Reshaping a helical minibinder for a bacterial TF-B3 domain-containing protein

Target sequence: MGPAPEVSHATLRPWGGAEVSGREGAGGMGETRRIPVRQEDVWTLTQRNLSLWDILEFFPPDAIGPRGPKDPPPPYEVKPVTIQTDLGFSFETDIQYGTWMFRPRAPTQPGMMKWCRERGLEAGDVLVFEKLDERCYRLSLEKAGATRVG

Starting binder, 94 residues: MSFLAYFKAMVPPDLLAMIEEVESEEELERRLQEYAEKEVDDFLNGDDGDYLFDEGLSPEEKRRQKERIAEQMRENYQNLFLYAKAYWRELRAQ

The site on this TF-B3 protein consisted mostly of loops, with a few helical stretches. It mixed aromatic residues such as Trp15, Trp53, Tyr97 and Trp100 with prolines and charged side chains. All structures and binding outcomes here were computed, with none measured. Each trial made one or more swaps in the best design so far, called the baseline. The starting binder had no reliably modelled position on the target.

Trial 1 combined Tyr6Glu, Pro13Leu, Phe53Ile and Ile69Phe, and predicted binding was reduced. These swaps put a charge in the binder's first helix and reshaped nonpolar side chains in three others. Neither version docked convincingly, so contacts could not explain the decline.

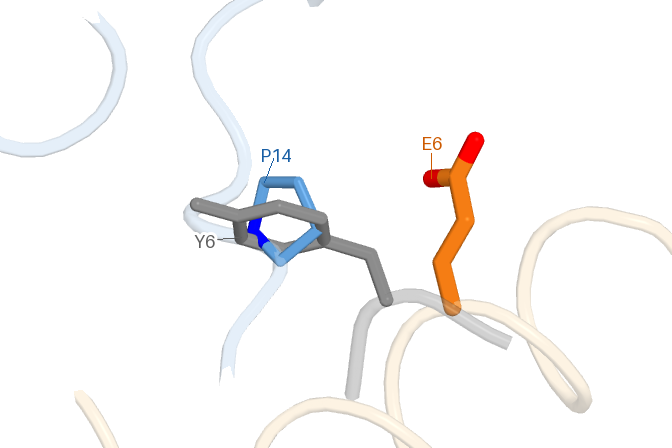
Tyr6Glu near target Pro14, with the old binder overlaid on the new pose, the old side chain gray, the new one orange and target residues blue. Each close-up shows one of several predicted models, with close polar atoms joined by dashes; the description keeps to bonds found in a majority of the models.

In trial 2, Leu57Met and Tyr83His were predicted to weaken binding. A binder loop gained a more flexible side chain and helix 5 a smaller, more polar ring, but the placement remained uncertain.

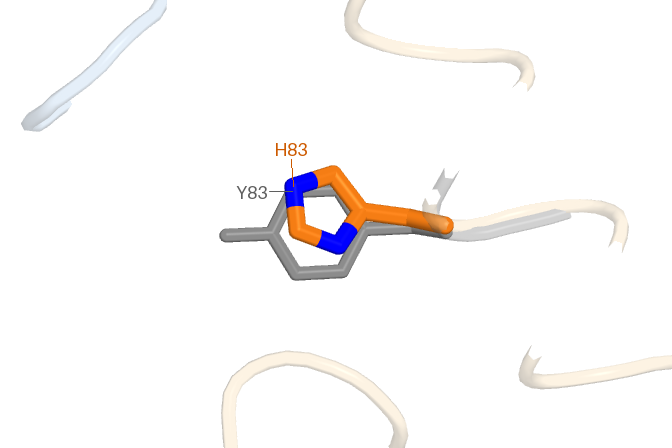
Tyr83His, with the old binder overlaid on the new pose and no target residue near enough to draw.

Trial 3 introduced Tyr6Trp, Phe53Gly, Met73Leu and Asn76His, which together were predicted to diminish binding. Glycine tends to destabilize helices, but without a dependable pose no individual swap could be blamed.

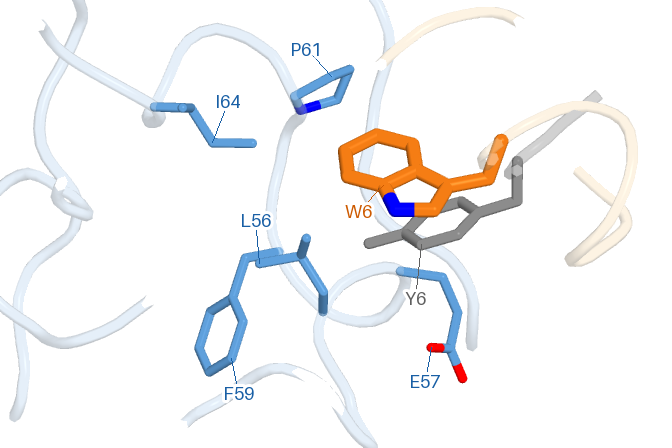
Tyr6Trp near target Leu56, Phe59, Pro61 and Ile64, with the old binder overlaid on the new pose.

With Asp48Tyr and Asn79Val in trial 4, predicted binding was reduced. Both replaced small polar side chains with more hydrophobic ones, and the binder still found no clear resting place.

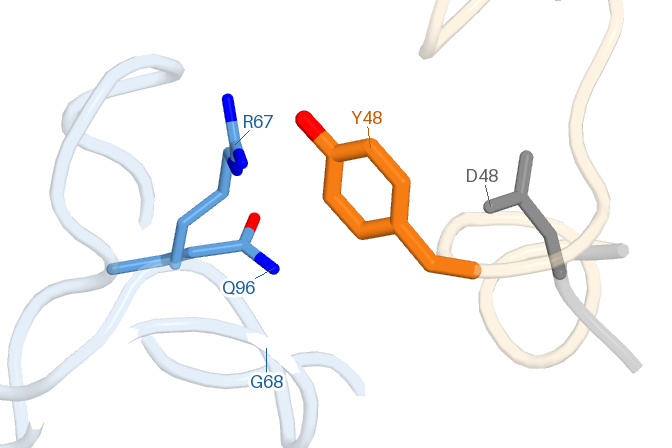
Asp48Tyr near target Arg67, Gly68 and Gln96, with the old binder overlaid on the new pose.

Trial 5, Leu80Thr, was predicted to weaken binding. Threonine offers less nonpolar surface and suits a helix less well than leucine, though the docking was too uncertain to test either explanation. The starting design remained the baseline.

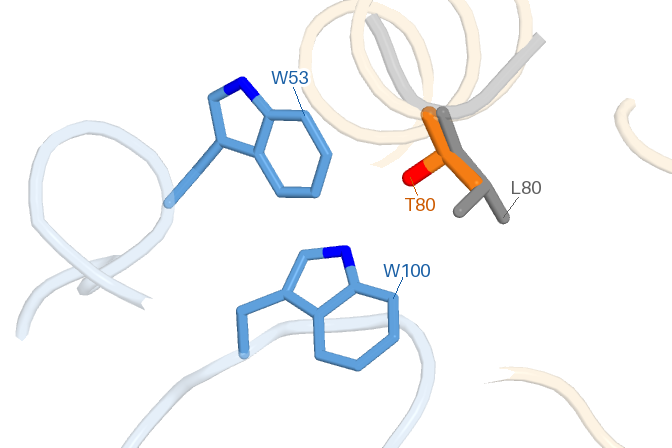
Leu80Thr beside target Trp53 and Trp100.

Trial 6 paired Tyr51Glu with Asn79Lys and was predicted to boost binding greatly. A well-defined pose now appeared. The binder's Lys79, in helix 5, lay against target Trp53 and formed a salt bridge with target Asp54. Lysine suits such a spot because its hydrocarbon stem can cover a ring while its charged tip reaches an acid. The binder's Glu51, in helix 4, made no consistent contact. This made Lys79 the more obvious contributor, but the swaps were never separated, and losing the tyrosine could also have mattered. Both entered the baseline.

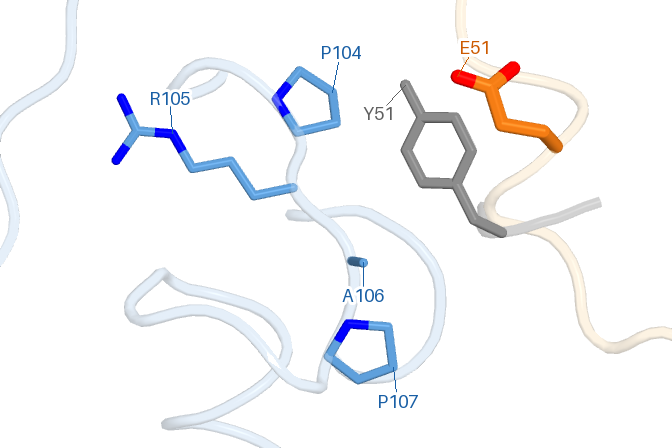
Tyr51Glu near target Pro104, Arg105, Ala106 and Pro107.

Ala9Val and Phe53Gln, in trial 7, were predicted to diminish binding. In binder helix 1, Val9 kept alanine's contact with target Pro61 and added a backbone hydrogen bond to target Tyr76. Binder position 53 only grazed the target before and after. Elsewhere, the binder's Met10 gained target Trp15 and Leu56, but its Tyr6 lost target Pro60 and Ile64. The branched valine may have nudged helix 1 out of its fit, although the glutamine could have shared the blame. Neither was kept.

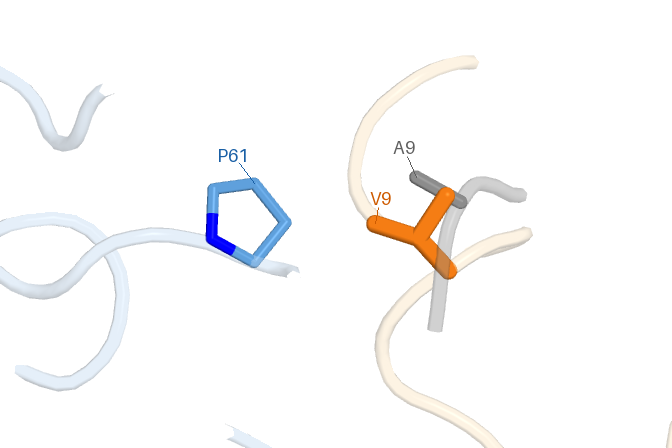
Ala9Val beside target Pro61.

Trial 8 made the swap Leu82Met, and predicted binding was essentially unchanged. This helix 5 side chain moved from target Thr11 to target Ala10, apparently trading one modest contact for another. The baseline retained leucine.

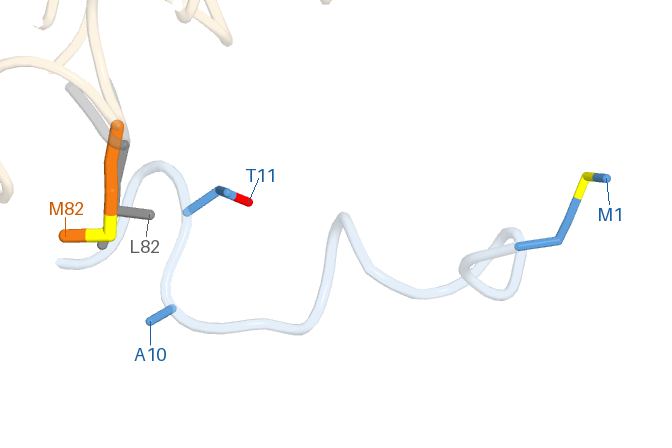
Leu82Met near target Met1, Ala10 and Thr11.

Pro13Glu, in trial 9, also left predicted binding about the same. At the start of binder helix 2, glutamate rested on target Pro75 just as proline had, suggesting that this contact did not require a ring. The swap was not adopted.

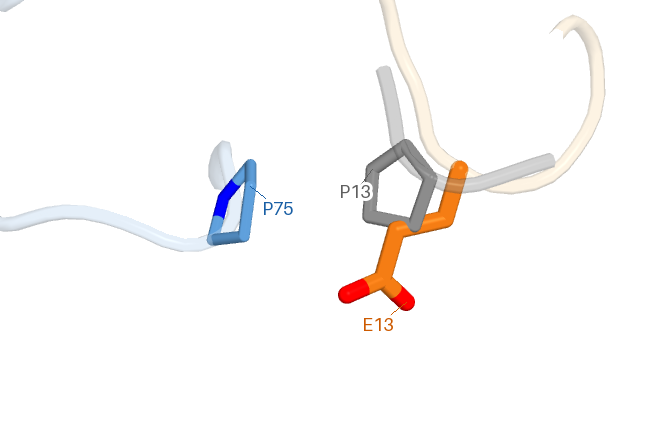
Pro13Glu beside target Pro75.

In trial 10, Gly49Ala and Ile69Tyr were predicted to weaken binding sharply. The binder's Ile69, in helix 5, had fitted against target Arg48 and Met101, whereas tyrosine kept only Met101. The binder's loop residue 49 lost its faint touch on target Arg48. The pose shifted, and binder Tyr6 gave up its packing and backbone hydrogen bond with target Leu56, meeting target Val20 instead. The tyrosine at 69 may have been too bulky, or the loop may have needed glycine's flexibility. Both swaps were dropped.

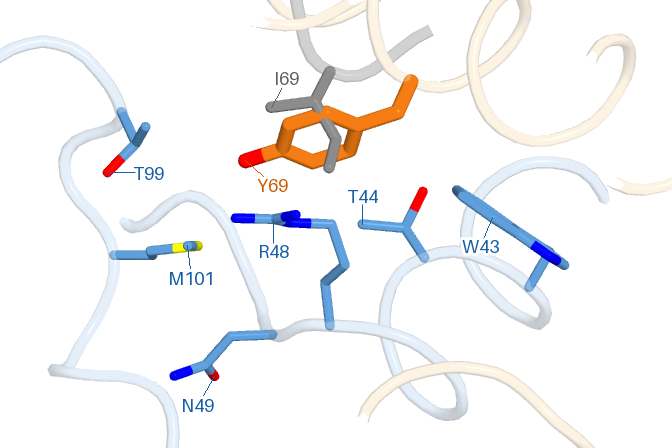
Ile69Tyr near target Trp43, Thr44, Arg48 and Met101.

Trial 11 tested Met10Asp, and predicted binding was greatly reduced. The binder's methionine had reached from helix 1 into a nonpolar patch of target Pro61, Ile64 and Trp100. With aspartate, the pose could no longer be trusted. A short, charged side chain probably could neither fill that space nor make up for the water it would have to shed. Methionine stayed.

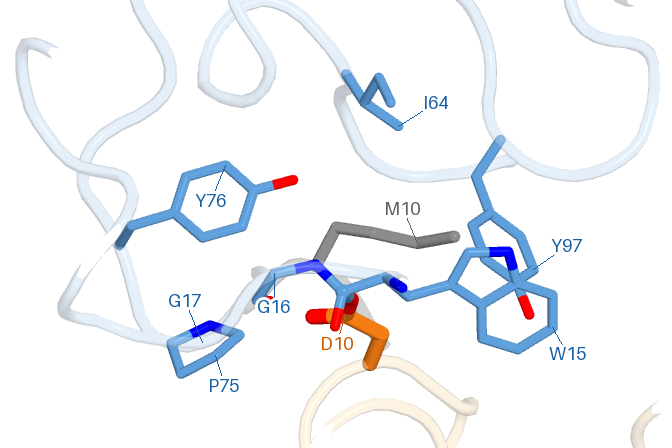
Met10Asp near target Trp15, Ile64, Tyr76 and Tyr97.

Tyr83Leu, in trial 12, was predicted to diminish binding severely. From binder helix 5, tyrosine had lain against target Leu12 and hydrogen-bonded to the backbone of target Arg13. Leucine, shorter and lacking a hydroxyl, met target Trp53 instead. Helix 1 also suffered, as binder Tyr6 lost target Pro60 and Ile64 and binder Met10 lost target Pro61. The tyrosine therefore seemed to help position the whole binder, and it was retained.

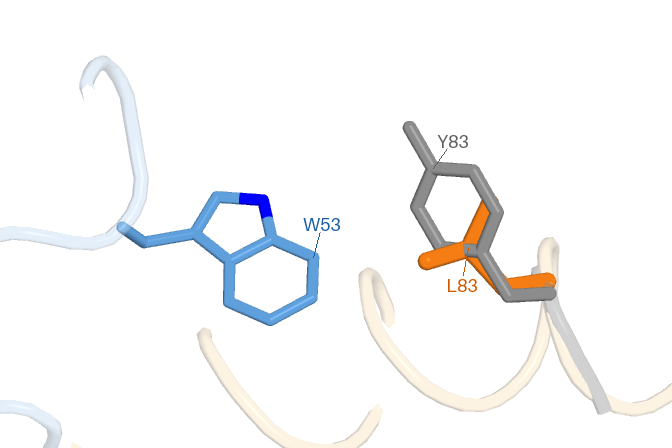
Tyr83Leu beside target Trp53, with the old binder overlaid on the new pose.

Trial 13 brought in Ala9Ile and Asp50Trp, and predicted binding fell steeply. The binder's Ile9 reached target Arg23 as well as Pro61, and its Trp50, in helix 4, leaned on target Arg48, which aspartate had only brushed. Yet the pose moved, separating binder Tyr6, Met10 and Pro13 from target Pro60, Pro61 and Pro75, respectively. The added bulk apparently won local contacts at the expense of the overall fit. Neither swap was carried forward.

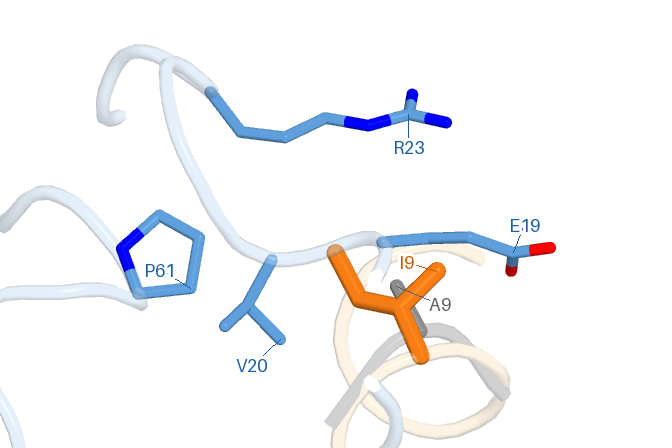
Ala9Ile near target Glu19, Val20, Arg23 and Pro61, with the old binder overlaid on the new pose.

Phe3Gln, in trial 14, was predicted to strengthen binding. Near the start of binder helix 1, phenylalanine had only skimmed target Arg13, Pro14, Trp15 and Glu57. Glutamine settled against target Pro14 and Trp15, and the binder's Met10 also gained contact with that tryptophan. A slimmer, flexible polar side chain plausibly suited this edge better than a rigid ring. Gln3 joined the baseline.

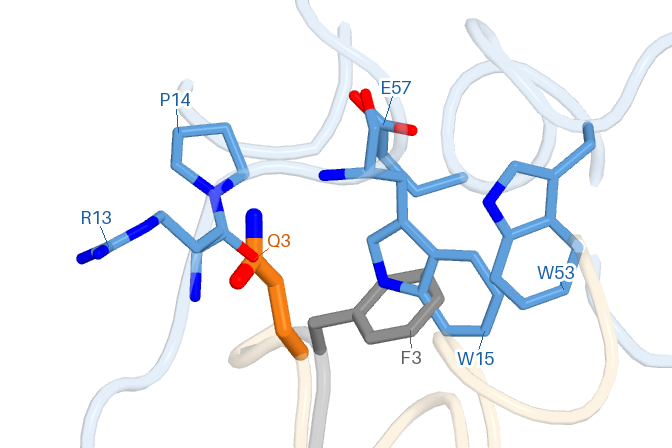
Phe3Gln near target Arg13, Pro14, Trp15 and Glu57.

Trial 15 combined Pro13Gln, Asp54Ser, Gln72Glu and Tyr77Phe, and predicted binding was improved. The binder's Gln13 stayed on target Pro75, and its position 54 made no lasting contact in either form. In binder helix 5, Phe77 preserved tyrosine's packing against target Tyr97 and Gly98, so the hydroxyl appeared dispensable. Binder Glu72 replaced a glutamine that had hardly engaged the target, and it sat near target Asp41, a normally unfavorable pairing of like charges. Binder Glu39 also lost a backbone hydrogen bond to target Arg67. These contacts did not explain the gain, and all four swaps were kept together.

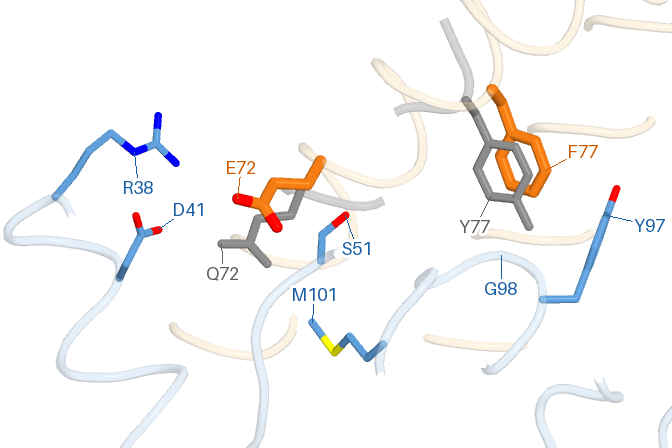
Tyr77Phe and Gln72Glu near target Asp41, Ser51, Tyr97, Gly98 and Met101.

That design was the best overall, with a confidently modelled interface and far better predicted binding than the start. It carried Phe3Gln, Pro13Gln, Tyr51Glu, Asp54Ser, Gln72Glu, Tyr77Phe and Asn79Lys.

Final binder: MSQLAYFKAMVPQDLLAMIEEVESEEELERRLQEYAEKEVDDFLNGDDGDELFSEGLSPEEKRRQKERIAEEMRENFQKLFLYAKAYWRELRAQ

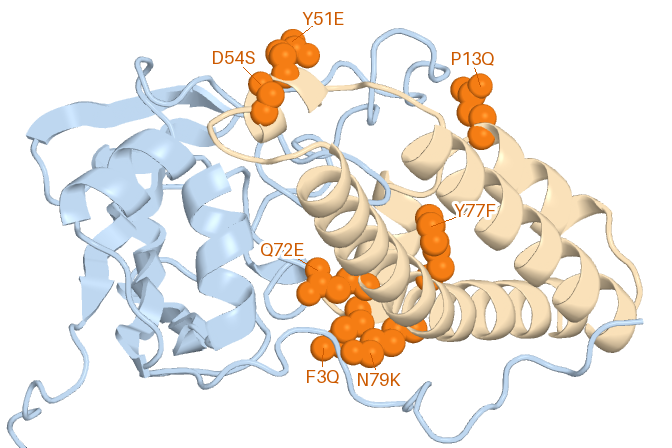
The whole final complex, with the target pale blue, the binder pale orange and side chains that differ from the start as orange spheres.

The predictions favored an interface carried mainly by binder helices 1 and 5. Helix 1 did best with glutamine at 3 beside target Trp15, tyrosine at 6 bonding to the backbone of target Leu56 and Phe59, and a long nonpolar methionine at 10 against target Pro61, Ile64 and Trp100. In helix 5, the favored design had a compact isoleucine at 69, an aromatic ring at 77, lysine at 79 on target Trp53 and leucine at 80 among the target's tryptophans. Its tyrosine at 83 ended up hydrogen-bonded to the backbone of target Trp15. Binder Glu39 and Asp48 formed salt bridges with target Arg67, and binder Glu55 with target Arg117, though none was tested alone.

Binder positions 13 and 82 tolerated the substitutions tried. The clearest things to avoid, according to the predictions, were an acid at 10 and the loss of tyrosine's reach and hydroxyl at 83. Extra bulk at 9, 50 or 69 also looked risky, although those swaps were only tried alongside others.